The target was the SCP2 domain-containing protein from Pacificimonas flava.

Target sequence: MAFDFTALTQTTPVRGLPNWQIRLITAFRVGTMASRVRRDASERLSILLGGDERLRPFRIFVEELGKAWPDPFTVNPPCCAQLSFDEALMLETASLALSGKQDAFHAKLTDMLPLSVRRNLWHISRRLLTDFLKAAH

Starting minibinder sequence: MEKDKELFEKLYNKMVEKGVIIPISKEDVYEDVLKLVKEGLTEDQIYFELGWKQTILFMEQEEENERRNN

This is the structural model for those sequences.
Amino acid sequence: MAFDFTALTQTTPVRGLPNWQIRLITAFRVGTMASRVRRDASERLSILLGGDERLRPFRIFVEELGKAWPDPFTVNPPCCAQLSFDEALMLETASLALSGKQDAFHAKLTDMLPLSVRRNLWHISRRLLTDFLKAAH
Amino acid sequence: MEKDKELFEKLYNKMVEKGVIIPISKEDVYEDVLKLVKEGLTEDQIYFELGWKQTILFMEQEEENERRNN
């Protein structure tokens, strides 16, 4: 097997993702960057999420995700064409959680997160992100 | 102009380096930078605001593409 440096630098493109995933990652990027530069993002997040009622669940999800992640979450700029490794993993596991695929969810995260952390992330993902599936339809 | 142009070039190059999609002309970005400087924003805040404008245009295009595929 060849260890190809170009394979190590390739990332998952944002184009082609389901709309709800694009909205979720874009909101995550916008919220994170706005916080870093001390700009209020509430209206912008409402636009991305499709309603003010989604702000609180979203912010709780982001906070819990940050607590769960073992290292600082690598966040790309909002309009970046590619996902970071962390971003891609978050979207995949969110998708698995929302689809009820519990075994796959745990298998994806077992090398990175302890069981208690994964169980919490599973529950908050299903509770807090359900509305994103409705927006996709 | 000299400090504003240097700031613009720095931020524009940063966006290109990071792979940000820039759906408007370089001249339009420059004008946006000048406006944000007049508002008193810091360099990092200007970078964020530029990204937001580009994000909205990107999201509108992706929604239109999804409608065509449905």
């Amino acid at each position: 097997m060849a260890f190809d440096f170009t394979a190590l630098t390739q990332t998952t493109p944002v184009r082609g993702l389901p709309n709800w995933q694009i909205r979720l990652i874009t909101a995550f990027r916008v919220g994170t960057m706005a916080s870093r530069v001390r700009r209020d993002a509430s209206e912008r997040l409402s636009i991305l999420l499709g309603g003010d009622e989604r702000l609180r669940p979203f912010r709780i999800f982001v906070e819990e995700l940050g607590k769960a992640w073992p290292d600082p979450f690598t966040v790309n700029p909002p309009c970046c064409a590619q996902l970071s490794f962390d971003e891609a993993l978050m979207l995949e596991t969110a998708s698995l959680a929302l689809s009820g695929k519990q075994d796959a969810f745990h298998a994806k995260l077992t090398d990175m997160l302890p069981l208690s952390v994964r169980r919490n992330l599973w529950h908050i993902s299903r509770r807090l992100l359900t509305d994103f599936l409705k927006a996709a339809h | 102009m000299e400090k504003d142009k240097e700031l613009f070039e720095k931020l524009y190059n940063k966006m290109v380096e990071k792979g940000v999609i820039i759906p408007i002309s370089k001249e339009d970005v420059y004008e946006d930078v000048l406006k944000l400087v007049k508002e008193g924003l810091t360099e990092d805040q200007i970078y964020f605001e530029l990204g937001w404008k580009q994000t909205i245009l990107f999201m509108e295009q992706e929604e239109e593409n999804e409608r065509r595929n449905n």

All complexes were modeled, and the binding outcomes drawn from them were predictions, not measurements.

The first design introduced V20W/M59A into the starting binder, which served as the initial template. Binder Val20, in a loop, had rested on target Pro77 and Cys79, and Met59, in helix 3, on target Ile22, Arg23 and Thr26. Compared with the template, the binder carrying V20W/M59A showed a loss of predicted affinity. Trp20 kept the valine's partners, but Ala59 made no lasting contact, and binder Lys18, Asp44 and Phe58 also lost some packing. Removing the long methionine side chain was a plausible cause, although the tryptophan may have contributed.

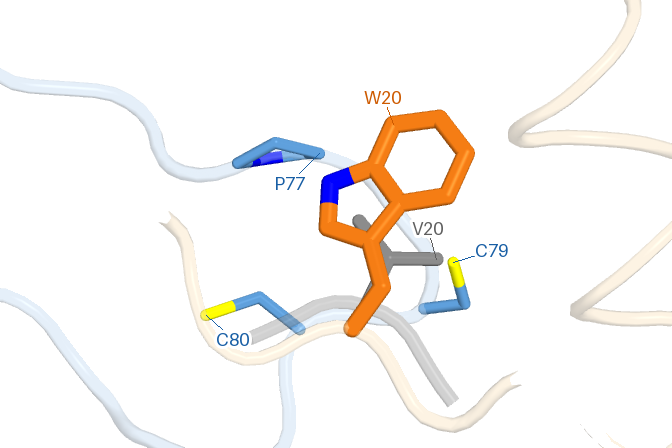
V20W near target Pro77, Cys79 and Cys80, with the old side chain in gray, the new one in orange and target residues in blue. These views use one predicted model apiece and draw its polar contacts as dashes; the text counts only contacts that most of the models share.

In I21E/F48M, binder loop residue Ile21 had touched target Cys79 and Ala81, with a backbone hydrogen bond to the former. Phe48, in helix 3, had covered target Val30, Met33, Ala34, Val37, Arg39 and Arg44. The variant was expected to bind more tightly than the template, and replaced it. Glu21 kept the backbone bond and added a salt bridge to target Arg15, whereas Met48 no longer reached Val30 or Arg44. The new charge pair probably outweighed the reduced packing, but neither mutation was tested alone.

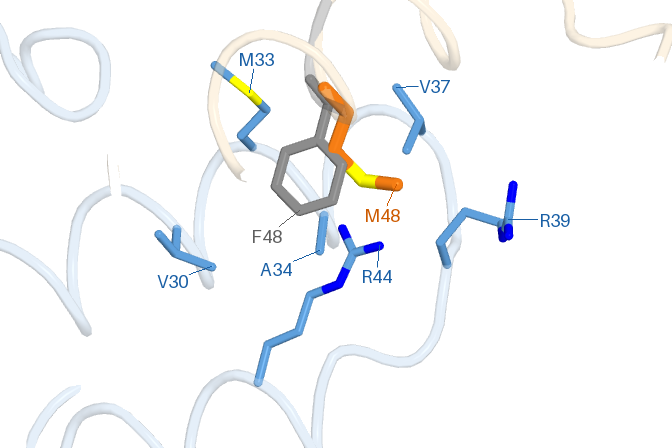
F48M beside target Val30, Met33, Ala34, Val37, Arg39 and Arg44.

F58R/E62Y altered helix 3, where binder Phe58 had lain against target Arg15, Ile22 and Cys79, and Glu62 had formed a salt bridge with that arginine. Predicted affinity stood below that of the template. Arg58 only grazed target Cys79 and Ala81, and Tyr62 leaned on target Ile22. The design had given up both aromatic packing and a charge pair, and a positive side chain was probably ill suited to the surroundings of Arg15.

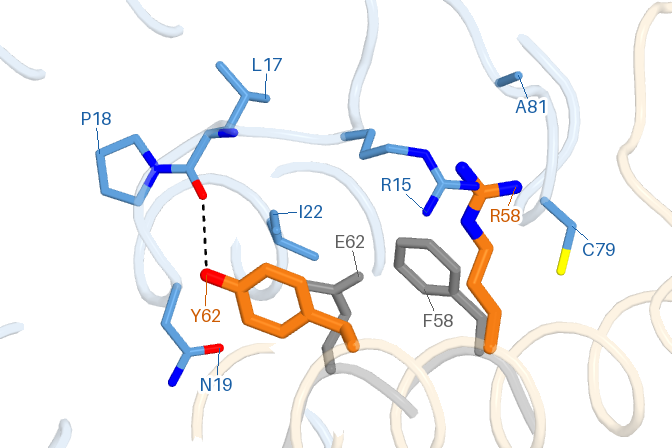
F58R/E62Y with nearby target residues, including Arg15, Ile22, Cys79 and Ala81.

W52Y/E63Y, also in helix 3, replaced binder Trp52, which had contacted target Val30, Arg44 and Leu48, and Glu63, a salt-bridge partner of target Arg23. The change seemed to hurt predicted binding severely. Tyr52 met the same residues as the tryptophan, but Tyr63 found no steady partner, and binder Lys18, Gly19 and Val20 lost contacts with target Pro77 or Ala81. Despite some new packing elsewhere, the smaller ring, the missing salt bridge or both may have loosened the fit.

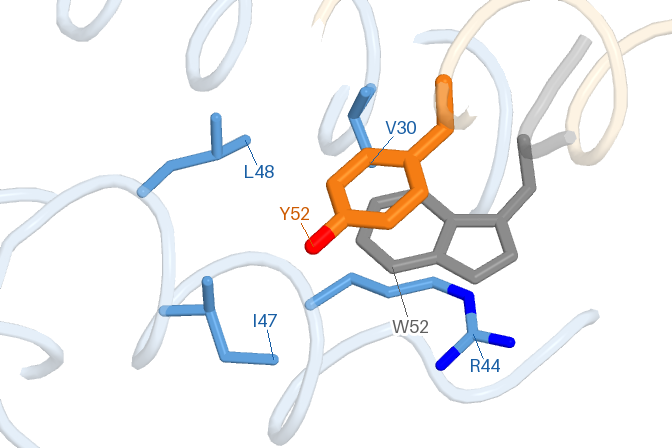
W52Y among target Val30, Arg44, Ile47 and Leu48.

Before K18R/E21F, binder Lys18 in helix 1 had touched target Pro77, while Glu21 had engaged target Arg15, Cys79 and Ala81. The model suggested that these mutations left affinity lower than before. Arg18 stayed on Pro77 and added a hydrogen bond to target Asn76, but Phe21 retained only the backbone bond to Cys79. The added bond apparently did not make up for losing the salt bridge and the Ala81 contact.

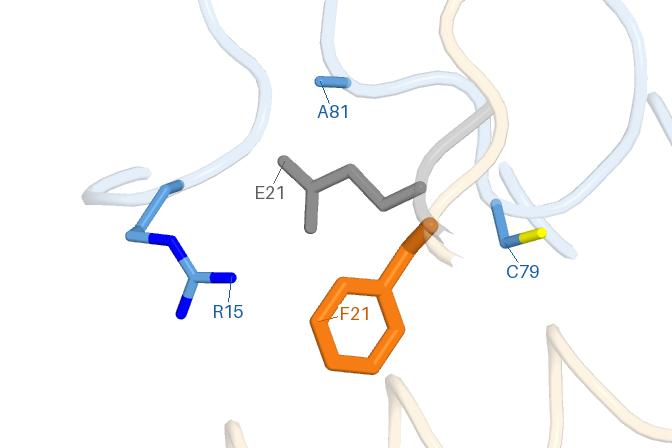
E21F next to target Arg15, Cys79 and Ala81.

E21Q/E49T exchanged acidic binder residues for neutral ones: Glu21 had paired with target Arg15, and Glu49, in helix 3, with target Arg44. The mutations left a much weaker binder in the prediction. The variant could not be placed reliably on the target, so its contacts were unknown. Neither glutamine nor threonine can form a salt bridge, which suggested that charge complementarity with these arginines mattered.

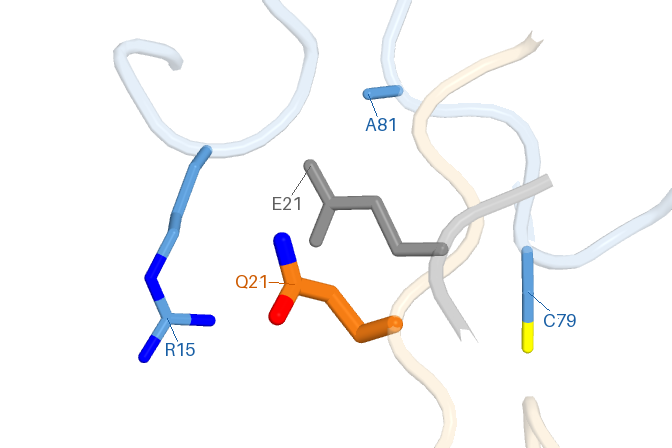
E21Q shown with target Arg15, Cys79 and Ala81.

F58T/M59R changed adjacent binder residues, of which Phe58 had contacted target Arg15, Ile22 and Cys79, and Met59 target Ile22 and Arg23. Relative to the template, this binder showed a large loss of computed affinity. No dependable binding orientation emerged. Threonine would offer much less nonpolar surface than phenylalanine, and Arg59 might have been repelled by target Arg23.

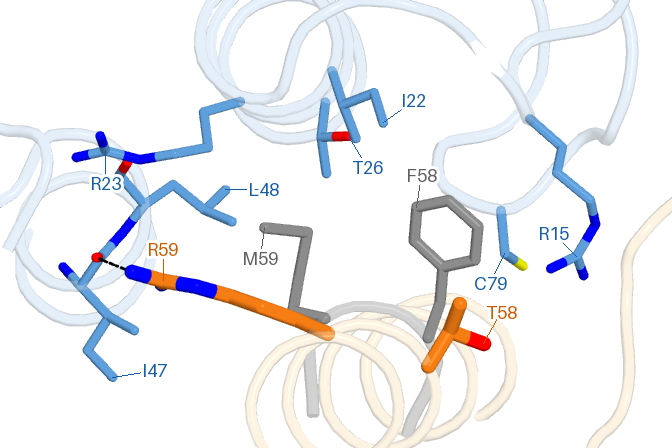
F58T/M59R with target residues including Arg15, Ile22, Arg23, Thr26 and Cys79.

G51L/Q54M lay in the middle of helix 3, where binder Gly51 had scarcely reached target Pro78 and Gln54 had rested on target Cys79. The variant was predicted to bind more tightly than the template. Leu51 packed against target Met33 and Pro78, and Met54 kept the Cys79 contact, although binder Tyr47 lost its contact with Met33. The leucine probably filled a nonpolar gap between a target helix and loop, and methionine may have suited the cysteine better than a polar amide did. Both mutations joined I21E/F48M in the template.

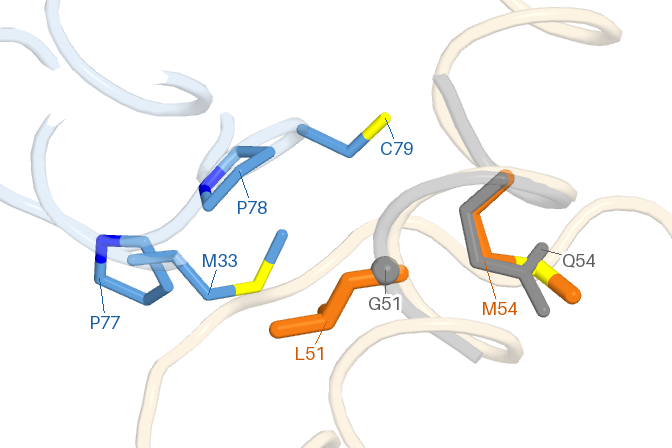
G51L/Q54M beside target Met33, Pro77, Pro78 and Cys79.

L51F/F58Y/N65Q involved binder Leu51, then on target Met33 and Pro78, Phe58, on target Val14, Arg15 and Ile22, and Asn65, which had brushed target Arg15 from farther along helix 3. Modeled affinity fell far below that of the template. Phe51 added target Pro77 to the leucine's partners, but Tyr58 made only glancing contacts, Gln65 made none that persisted, and binder Glu66 stopped packing against target Asn19. The added hydroxyl at position 58 may have fitted poorly, or the larger ring at 51 may have displaced the helix.

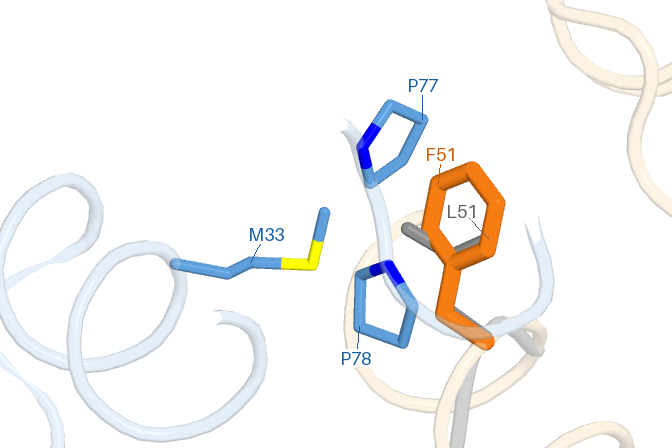
L51F near target Met33, Pro77 and Pro78.

Q45E/T55R/F58T was spread along helix 3. Binder Gln45 had touched target Arg39, Thr55 had skimmed target Thr26, Val30, Leu48, Pro78 and Cys79, and Phe58 had covered target Val14, Arg15 and Ile22. The change appeared very damaging to predicted binding. Modeling gave no trustworthy arrangement of the complex. A long, charged arginine was probably hard to accommodate in the mostly nonpolar space around position 55, and the ring at 58 had also been removed.

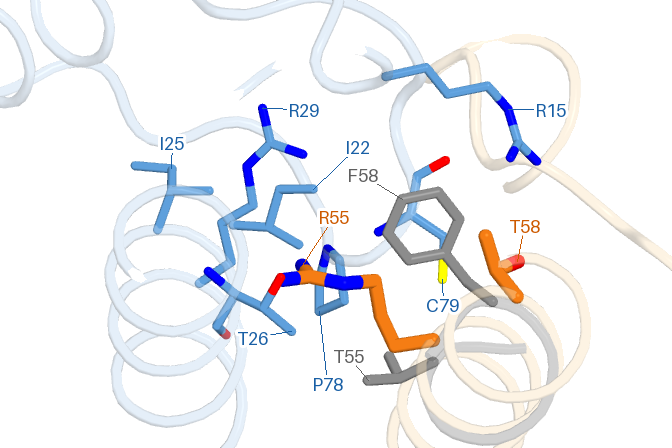
T55R/F58T laid onto the template's pose, with target residues including Arg15, Ile22, Thr26, Arg29, Pro78 and Cys79.

E21W/M59Q/E66N replaced binder Glu21, the partner of target Arg15, Met59, which had lain on target Ile22 and Arg23, and Glu66, hydrogen-bonded to target Asn19 from late in helix 3. According to the model, affinity ended up much lower than before. The binder's position was too uncertain for contacts to be assigned. Losing the charge at 21 and the nonpolar side chain at 59 were both plausible causes, and could not be separated from the change at 66.

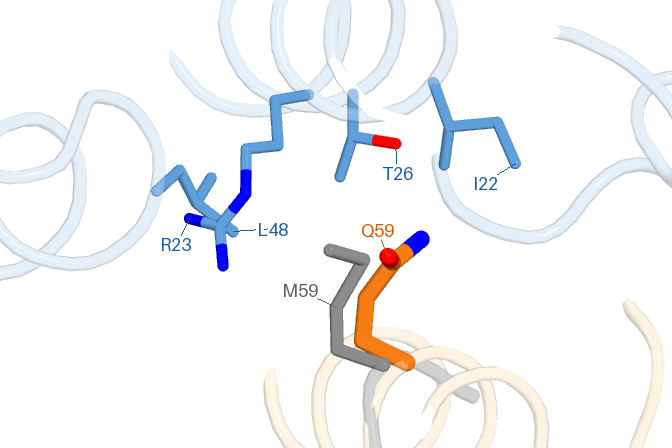
M59Q laid onto the template's pose, with target Ile22, Arg23, Thr26 and Leu48.

In E21D/Q61R/E66P, binder Glu21 and helix 3 residue Gln61 had both held target Arg15, by a salt bridge and a hydrogen bond respectively, and Glu66 had bonded to target Asn19. The mutations yielded what was predicted to be a far weaker binder. Asp21 kept the backbone bond to target Cys79 but formed no salt bridge, perhaps because it was too short. Arg61 brought a positive charge close to Arg15, binder Phe58 lost its contact with that arginine, and Pro66 had no stable partner. Charge repulsion and proline's tendency to disrupt helices probably added to the cost.

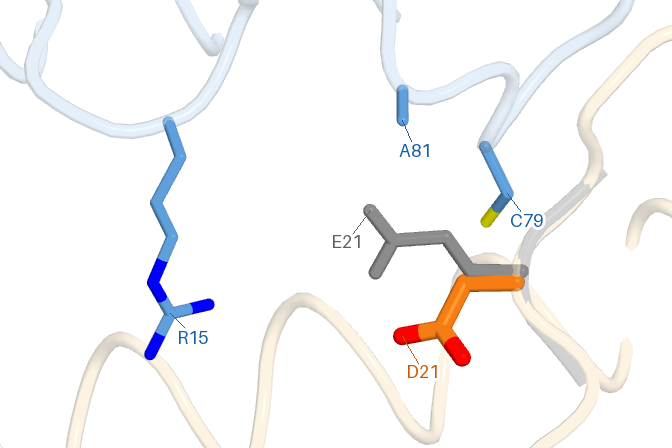
E21D alongside target Arg15, Cys79 and Ala81.

V20I/T42S/M48F combined conservative loop mutations with a return to phenylalanine at position 48. Binder Val20 had touched target Pro77 and Cys79, Thr42 had lacked a steady contact, and Met48 had met target Met33, Ala34, Val37 and Arg39. Compared with the template, this binder showed a gain in predicted affinity, and all three mutations were carried forward. Phe48 regained target Val30 and Arg44, Ile20 lay on target Cys79 and Cys80, and Ser42 remained unengaged. Binder Leu41, Gln45 and Tyr47 gained contacts, while Gly19 and Glu21 lost their backbone bonds to the target. The ring's broader coverage was a likely contributor, which would imply that I21E/F48M had improved in spite of its methionine.

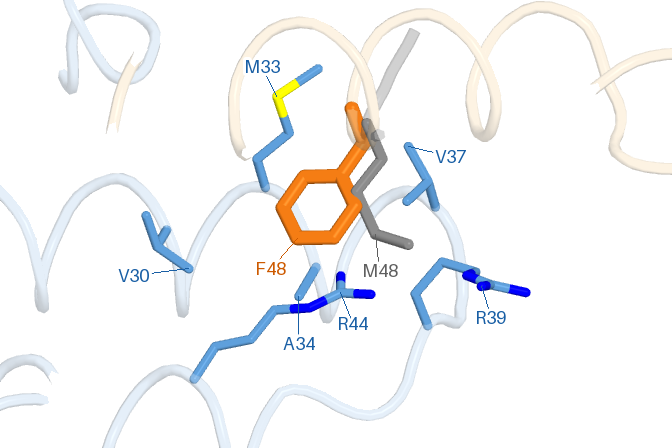
M48F beside target Val30, Met33, Ala34, Val37, Arg39 and Arg44.

D4E/K5E altered helix 1, where neither binder Asp4 nor Lys5 had made sustained contact with the target. The variant was expected to bind about as well as the template, which was retained. Neither glutamate engaged the target, presumably explaining why even a charge reversal was tolerated.

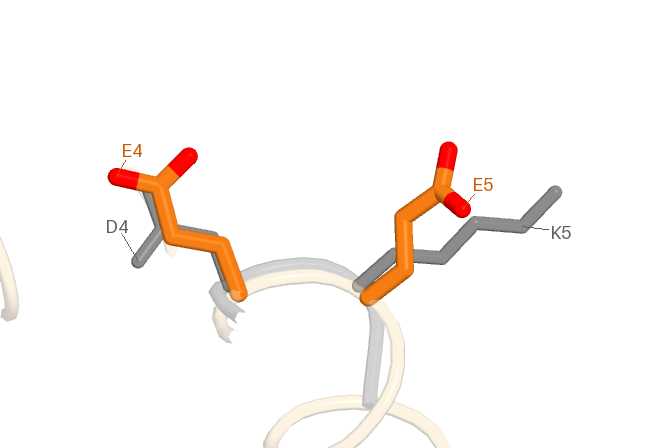
D4E/K5E, with no target residue near enough to be drawn.

D4E/K5E/I56E repeated those mutations and added one at binder Ile56, a helix 3 residue that had likewise lacked a steady target partner. Computed affinity stood roughly level with that of the template, and the mutations were not adopted. None of the new side chains formed a lasting contact. Comparison with the preceding design indicated that I56E itself had little effect, probably because it lay outside the binding face.

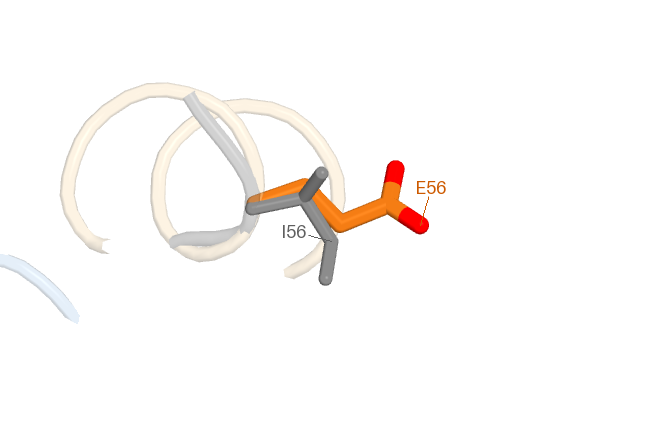
I56E, with no target residue close enough to appear.

I20F/W52Q replaced binder Ile20, which had rested on target Cys79 and Cys80, and Trp52, which had contacted target Val30, Arg44 and Leu48. The change seemed to harm predicted binding greatly. Phe20 touched target Pro77 and Cys79, and Gln52 no longer reached Leu48. Target Arg44 also lost its packing with binder Phe48 and its salt bridge with Glu49, although binder Thr55 and Met59 picked up contacts. The tryptophan may have both covered the nonpolar patch and supported the interactions around Arg44, but an effect of Phe20 could not be excluded.

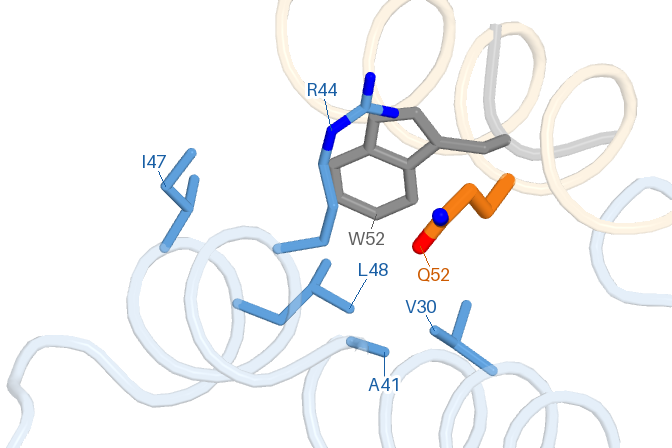
W52Q among target Val30, Ala41, Arg44, Ile47 and Leu48.

The best design overall was the template obtained with V20I/T42S/M48F, which differed from the start by V20I/I21E/T42S/G51L/Q54M. It was predicted to bind far better than the starting binder, and its interface was modeled with confidence.

Final sequence: MEKDKELFEKLYNKMVEKGIEIPISKEDVYEDVLKLVKEGLSEDQIYFELLWKMTILFMEQEEENERRNN

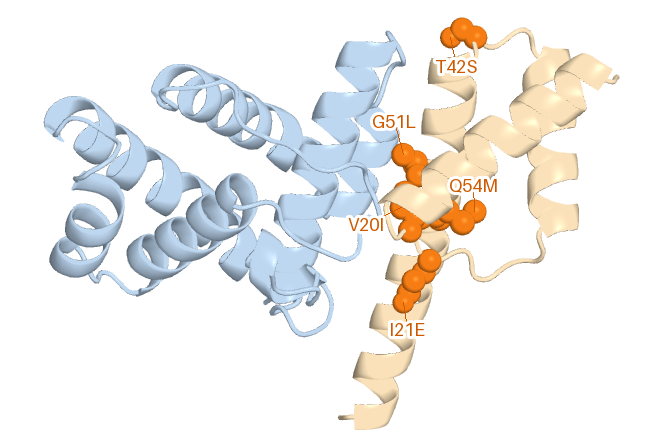
The whole final complex, with the target in pale blue, the binder in pale orange and side chains that differ from the start as orange spheres.

Because mutations were made in groups, the preferences at individual positions remained inferences. The predictions favored a nonpolar face on binder helix 3: Phe48 over target Val30, Met33, Ala34 and Val37, Leu51 between target Met33 and Pro78, and Trp52 on target Val30, Arg44 and Leu48. This face continued with Met54 on target Cys79, Phe58 on target Val14, Arg15 and Ile22, and Met59 on target Ile22 and Arg23, while an aliphatic residue at binder loop position 20 covered target Cys79 and Cys80.

Around that face, the predictions favored glutamates opposite the target's arginines: binder Glu21 and Glu62, supported by Gln61, at Arg15, Glu63 at Arg23, and Glu49 at Arg39 and Arg44. They disfavored designs that removed these acids or shortened Glu21, put arginine at binder position 55, 58, 59 or 61, placed smaller or more polar residues at 52, 58 or 59, or introduced aromatic rings at 20, 21 or 51. Binder positions 4, 5 and 56 accepted glutamate with little predicted effect.